# Mutating a minibinder against a DUF7684 protein

The target is a DUF7684 family protein from Parvularcula marina, or possibly one domain of it. Its site spans helices, strands and loops, mixing acidic and hydrophobic side chains.

Target: MDQLEYFHLPPGGTPPELSCQQPFAAVVVIKADISAEWRRSVSRWLVQSGCLYMMAWGTESSAWDDSVDHANLEAFDYDEIPDEHLVMTTWHDNEPLEDVLWFATNSLEHPVRKIARLILIDISTQERRIEIMNSIARSAD

Starting binder, 91 residues: NKLEIAKEEMWHLFRLVKKIKFIREEIEDEEEEEEEEEEEEELEEEEEEVKEEIKERFKELLEFLKEEEMDEEDKENFIKTLMYLMKKAFR

All structures and changes in binding here are predictions, not measurements. Each candidate is compared with the parent, the best design so far. Mutated residues are the binder's, and the partners they touch are the target's. Mutations come in pairs, so neither can take sole credit or blame.

## Phe14 to Leu, Arg91 to His

Problem. Phe14, in helix 1, touches Met88. Arg91, at the tail, bridges Asp65 and Asp66 and touches Trp91. Keep or toss?

Solution. Either; predicted binding is about equal, and the parent stays. Leu14 touches Leu86 and Met88, while His91 retains only Trp91. New salt bridges from binder Lys21 to Asp65 and Asp69 may compensate.

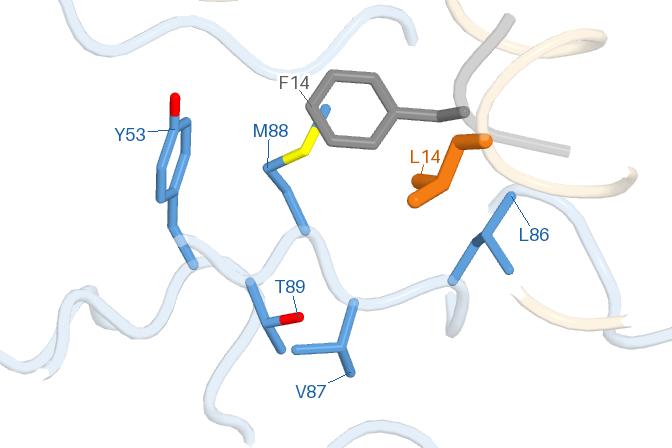
Phe14 to Leu near target Leu86 and Met88, with the old side chain gray, the new orange and target residues blue. These views use one predicted model apiece and draw its polar contacts as dashes; only those that persist from model to model count as bonds in the text.

## Trp11 to Phe, Lys21 to Arg

Problem. In helix 1, Trp11 lies against Asp83, Leu86, Met88, His110 and Pro111. Lys21 bridges Asp66 and touches Asp69, His70 and Leu73. Does the modelled complex tighten or loosen?

Solution. It tightens, and both mutations carry forward. Phe11 loses Met88, Arg21 keeps only the salt bridge, and binder Phe14 gains Thr90. The smaller ring may fit better, but the contacts do not clearly explain the gain.

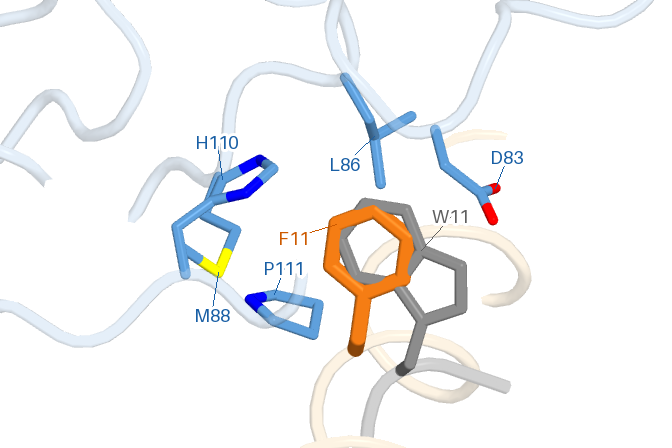
Trp11 to Phe among target Asp83, Leu86, Met88, His110 and Pro111.

## Lys18 to Leu, Lys80 to Leu

Problem. Lys18, in helix 1, bridges Asp69, hydrogen-bonds to Asn72 and the Val87 backbone, and touches Leu73, Ile81 and Leu86. Lys80, in helix 3, meets Trp102 and Phe103. Is this candidate a poorer binder?

Solution. Yes, it is predicted to be poorer. Leu18 touches only Asp69, and Leu80 only Phe103. Leucine probably cannot replace Lys18's long chain and charged, hydrogen-bonding tip.

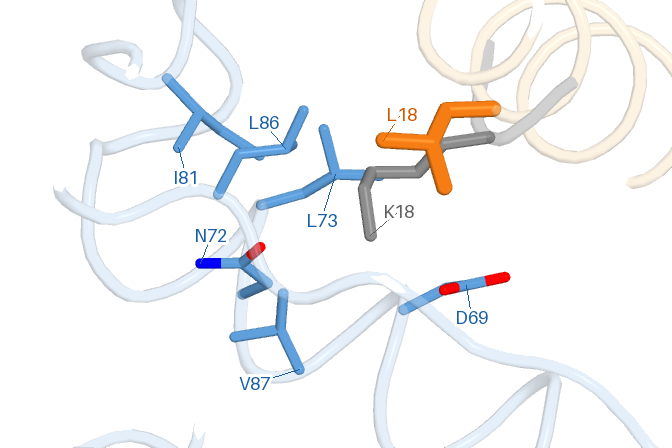
Lys18 to Leu near target Asp69, Asn72 and Val87.

## Arg15 to Lys, Arg91 to Lys

Problem. Arg15, in helix 1, bridges Asp83, hydrogen-bonds to the Ile81 backbone and touches Leu86. Arg91 meets Asp65, Asp66 and Trp91. Say whether these mutations raise binding.

Solution. They don't; predicted binding falls sharply. The binder docks differently, with Lys15 at Asp65, Asp66 and Asp69, and Lys91 lacking a lasting partner. Charge is conserved, so arginine's broad, hydrogen-bonding head may help fix the original placement.

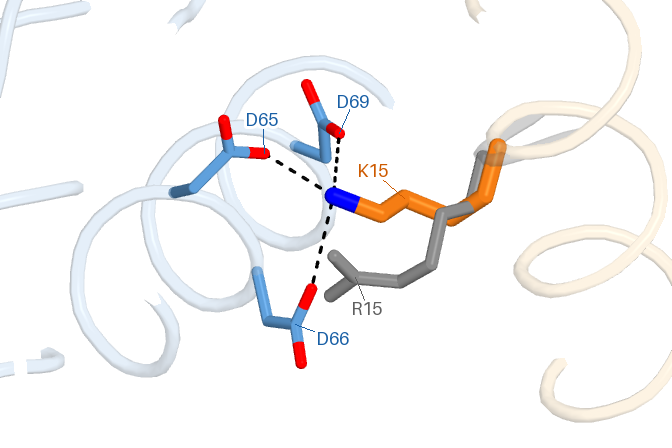
Arg15 to Lys near target Asp65, Asp66 and Asp69, with the old binder laid onto the new pose.

## Asn77 to Val, Lys87 to Gln

Problem. In helix 3, Asn77 touches Trp102 and hydrogen-bonds to the Asn106 backbone. Lys87 bridges Asp93, rests on Trp91 and bonds to its backbone. How does affinity change?

Solution. Predicted affinity rises, making this the parent. Val77 nestles against Trp102, Asn106 and Ser107, while Gln87 keeps the Trp91 contacts without the bridge. Binder Phe11 also gains Met88. A compact nonpolar group plausibly suits the surface beside Trp102.

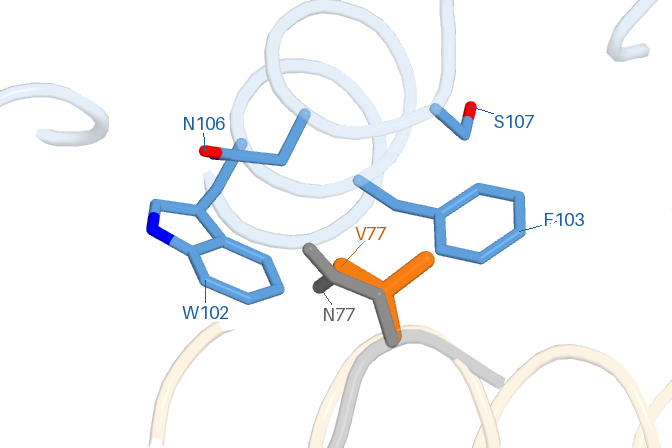
Asn77 to Val beside target Trp102, Asn106 and Ser107.

## Lys7 to Glu, Phe14 to Val

Problem. Lys7, in helix 1, bridges Glu109. Phe14 now covers Tyr53, Met88 and Thr90. Keep or toss?

Solution. Toss; predicted binding worsens. Glu7 only grazes Glu109, and Val14 reaches just Leu86 and Met88. Like charges and a shorter hydrophobic side chain could both contribute.

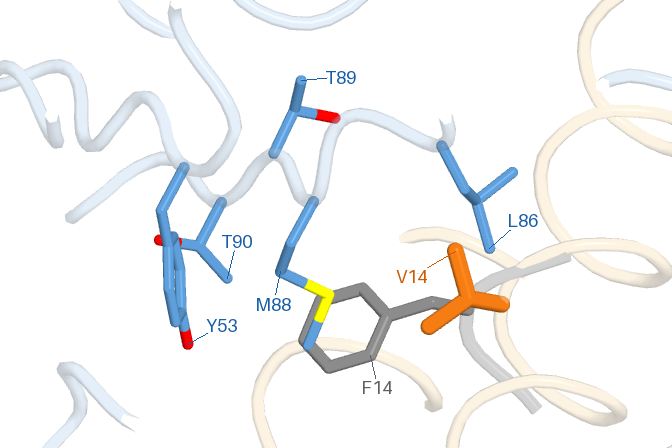
Phe14 to Val near target Tyr53, Met88 and Thr90.

## Glu73 to Val, Glu76 to Arg

Problem. Both glutamates, in helix 3, touch Trp102. Does the modelled complex tighten or loosen?

Solution. Neither, appreciably, so the parent stays. Both new residues touch Trp102, and Val73 adds Asn106. This edge seems tolerant of different charges.

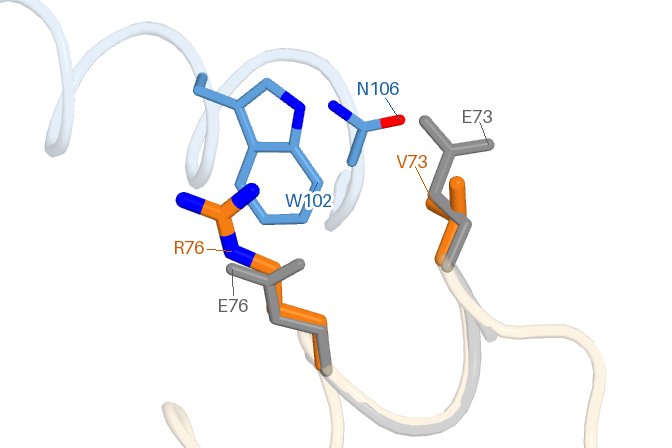
Glu73 to Val and Glu76 to Arg beside target Trp102 and Asn106.

## Lys18 to Leu, Tyr84 to Lys

Problem. Lys18 holds its network around Asp69. Tyr84, in helix 3, touches Thr90 and Phe103 and hydrogen-bonds to His92 and Glu95. Is this candidate a poorer binder?

Solution. Yes, poorer in the model. Leu18 touches only Asp69 and Leu73. Lys84 bridges Glu95 but loses Phe103. Both Leu18 candidates fall behind, suggesting that the lysine's polar bonds matter.

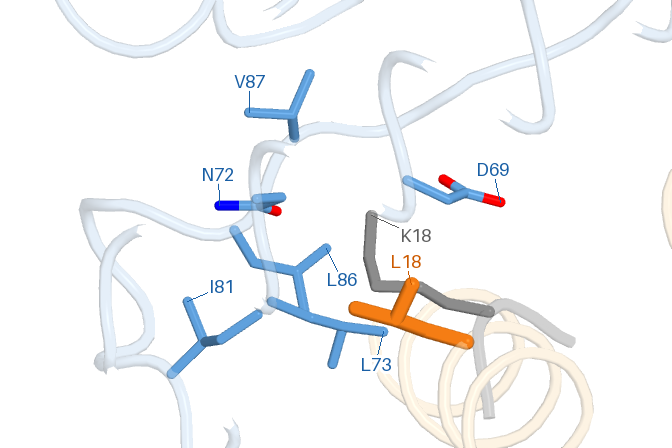
Lys18 to Leu near target Asp69, Asn72 and Leu73.

## Lys7 to Val, Phe14 to Leu

Problem. Lys7 pairs with Glu109, and Phe14 spans Tyr53, Met88 and Thr90. Say whether these mutations raise binding.

Solution. They don't; computed binding drops steeply. Val7 touches Leu108 instead, and Leu14 meets Leu86 and Met88. Leu14 appeared earlier without a net cost, which casts suspicion on the lost Glu109 bridge, though the parent has since changed.

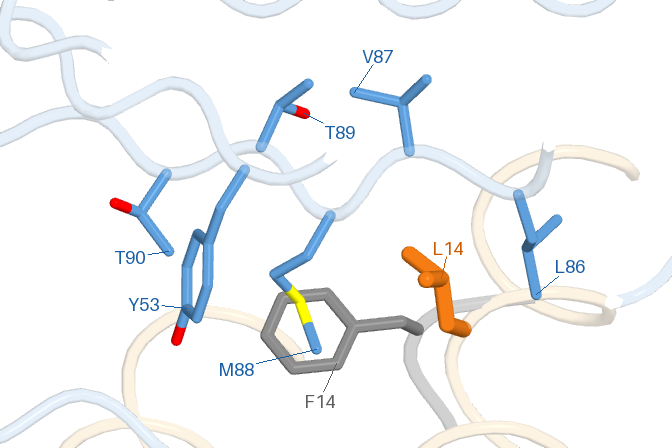
Phe14 to Leu near target Tyr53, Leu86, Met88 and Thr90.

## Phe14 to Asn, Lys80 to Met

Problem. Phe14 rests on the strand residues Tyr53, Met88 and Thr90, and Lys80 on Phe103. How does affinity change?

Solution. Predicted affinity falls greatly. Asn14 touches Met88 and bonds to the Val87 backbone, while Met80 adds Trp102. A small polar amide probably covers this largely hydrophobic patch poorly.

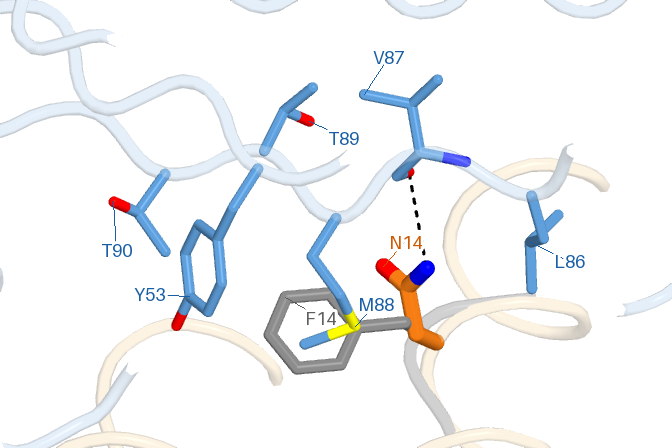
Phe14 to Asn near target Val87 and Met88.

## Phe22 to His, Tyr84 to Lys

Problem. Phe22, in helix 1, touches His70, Leu73 and Tyr78. Tyr84 meets Thr90, His92, Glu95 and Phe103. Keep or toss?

Solution. Toss; modelled binding worsens. His22 loses His70. Lys84 bonds to His92 and bridges Glu95 but misses Phe103, and binder Gln87 loses its hydrogen bond to Trp91. These losses may add up.

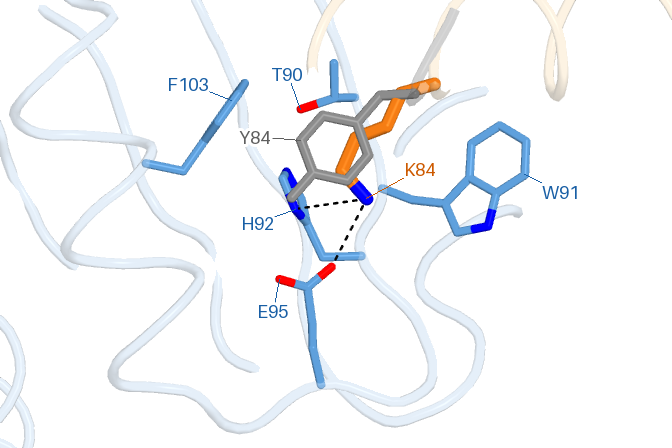
Tyr84 to Lys near target His92, Glu95 and Phe103.

## Phe22 to His, Glu25 to Leu

Problem. Phe22 touches His70, Leu73 and Tyr78, while Glu25, a turn along the helix, only brushes His70. Does the modelled complex tighten or loosen?

Solution. It tightens, and both mutations carry forward. His22 keeps Leu73 and Tyr78, and Leu25 settles against His70. Leucine may supply the cover that His22 gives up, while removing a negative charge near an acidic helix.

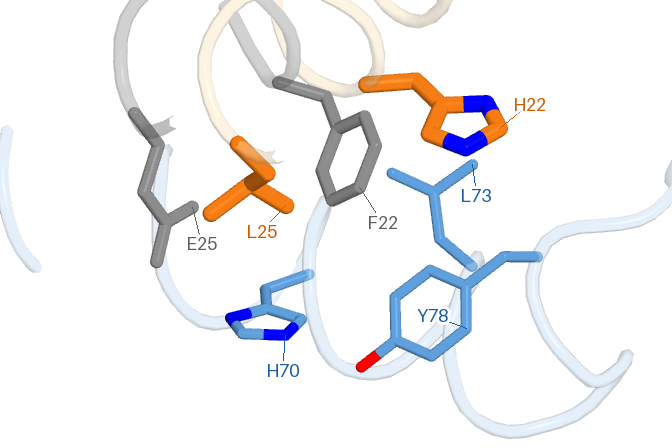
Phe22 to His and Glu25 to Leu beside target His70, Leu73 and Tyr78.

## Val77 to His, Arg91 to Lys

Problem. Val77 sits against Trp102, Asn106 and Ser107, and Arg91 bridges Asp66. Is this candidate a poorer binder?

Solution. Yes, it is predicted to be far poorer. Yet His77 adds backbone bonds to Phe103 and Asn106, and Lys91 adds Ser62, Asp65 and Trp91. Binder Phe14 loses Tyr53, but the contacts do not explain so large a drop.

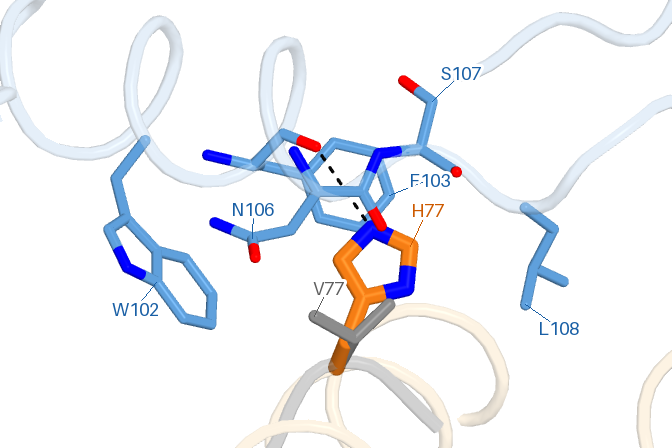
Val77 to His near target Trp102, Phe103, Asn106 and Ser107.

## Glu76 to Lys, Tyr84 to Lys

Problem. Glu76 touches Trp102, and Tyr84 meets Thr90, His92, Glu95 and Phe103. Say whether these mutations raise binding.

Solution. They don't; predicted binding is about flat, and the parent stays. Lys76 keeps Trp102. Lys84 bonds to the Trp91 backbone and bridges Glu95, which binder Lys80 now bridges too. These bonds may offset the lost ring, so tyrosine seems replaceable in some settings.

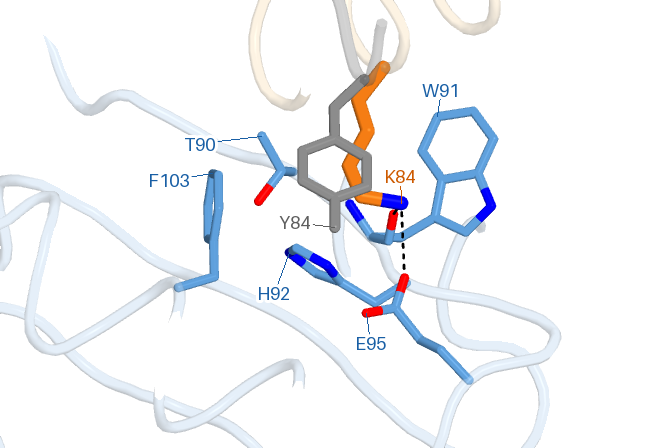
Tyr84 to Lys near target Trp91, His92 and Glu95.

## Arg21 to His, Arg91 to Met

Problem. Arg21 lies along Asp66 and Asp69, and Arg91 bridges Asp66. How does affinity change?

Solution. It is expected to fall. His21 keeps both partners and bonds to the Asp66 backbone, but Met91 finds no lasting contact. Removing both positive charges beside this acidic helix is a plausible cause.

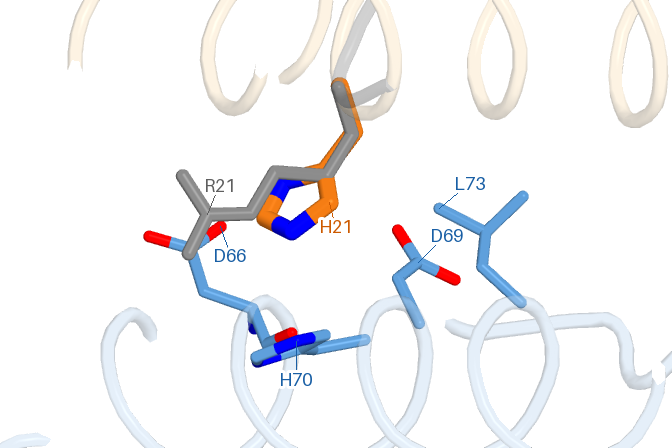
Arg21 to His near target Asp66 and Asp69.

## Phe14 to Thr, Leu25 to Phe

Problem. Phe14 covers Tyr53, Met88 and Thr90, and Leu25 touches His70. Keep or toss?

Solution. Toss; predicted binding worsens. Phe25 adds Leu73, but Thr14 hardly reaches Leu86 and Met88. Threonine is probably too small to cover the strands.

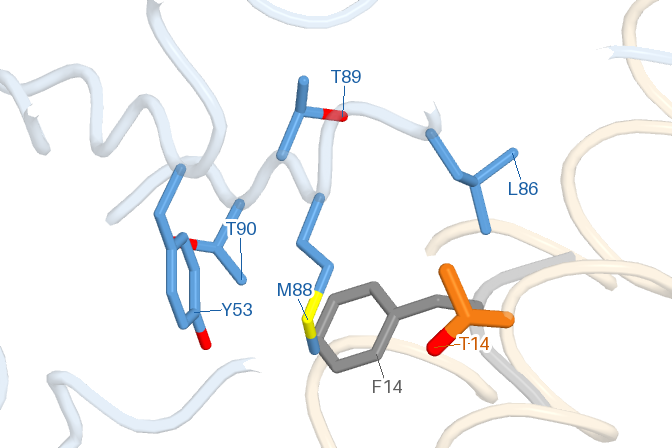
Phe14 to Thr near target Leu86 and Met88.

## The resulting design

The best design carries Trp11 to Phe, Lys21 to Arg, Phe22 to His, Glu25 to Leu, Asn77 to Val and Lys87 to Gln. It is predicted to bind far better than the starting binder, with a confidently modelled interface.

Final binder: NKLEIAKEEMFHLFRLVKKIRHIRLEIEDEEEEEEEEEEEEELEEEEEEVKEEIKERFKELLEFLKEEEMDEEDKEVFIKTLMYLMQKAFR

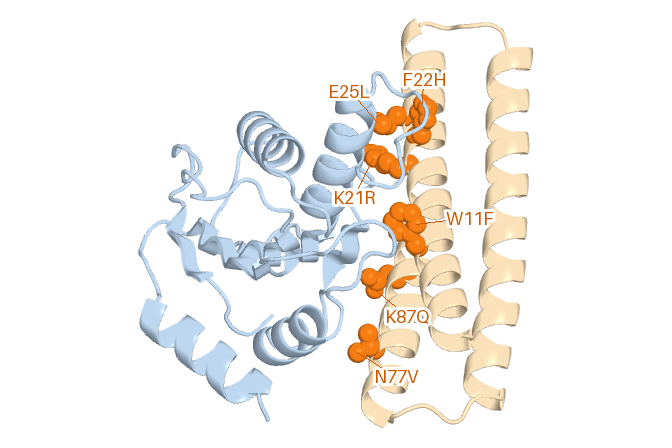
The final complex, with the target pale blue, the binder pale orange and side chains that differ from the start as orange spheres.

## What this target wants

The predictions favor positive side chains facing the target's acids: binder Lys7 at Glu109, Arg15 at Asp83, Lys18 at Asp69, and Arg21 and Arg91 near Asp66. Binder Lys88, never mutated, bridges Asp65 and Asp69.

They also favor hydrophobic cover, with binder Phe11 by Leu86 and Pro111, Phe14 over Met88, Leu25 on His70 and compact Val77 beside Trp102. Binder His22, Tyr84 and Gln87 complete the surface, while positions 73 and 76 appear permissive.

On this paired evidence, the predictions argue against removing the positive charge at binder positions 7 or 18, and against small or polar residues at 14. Even arginine to lysine at 15 or 91 deserves caution, and extra contacts alone do not ensure better predicted binding.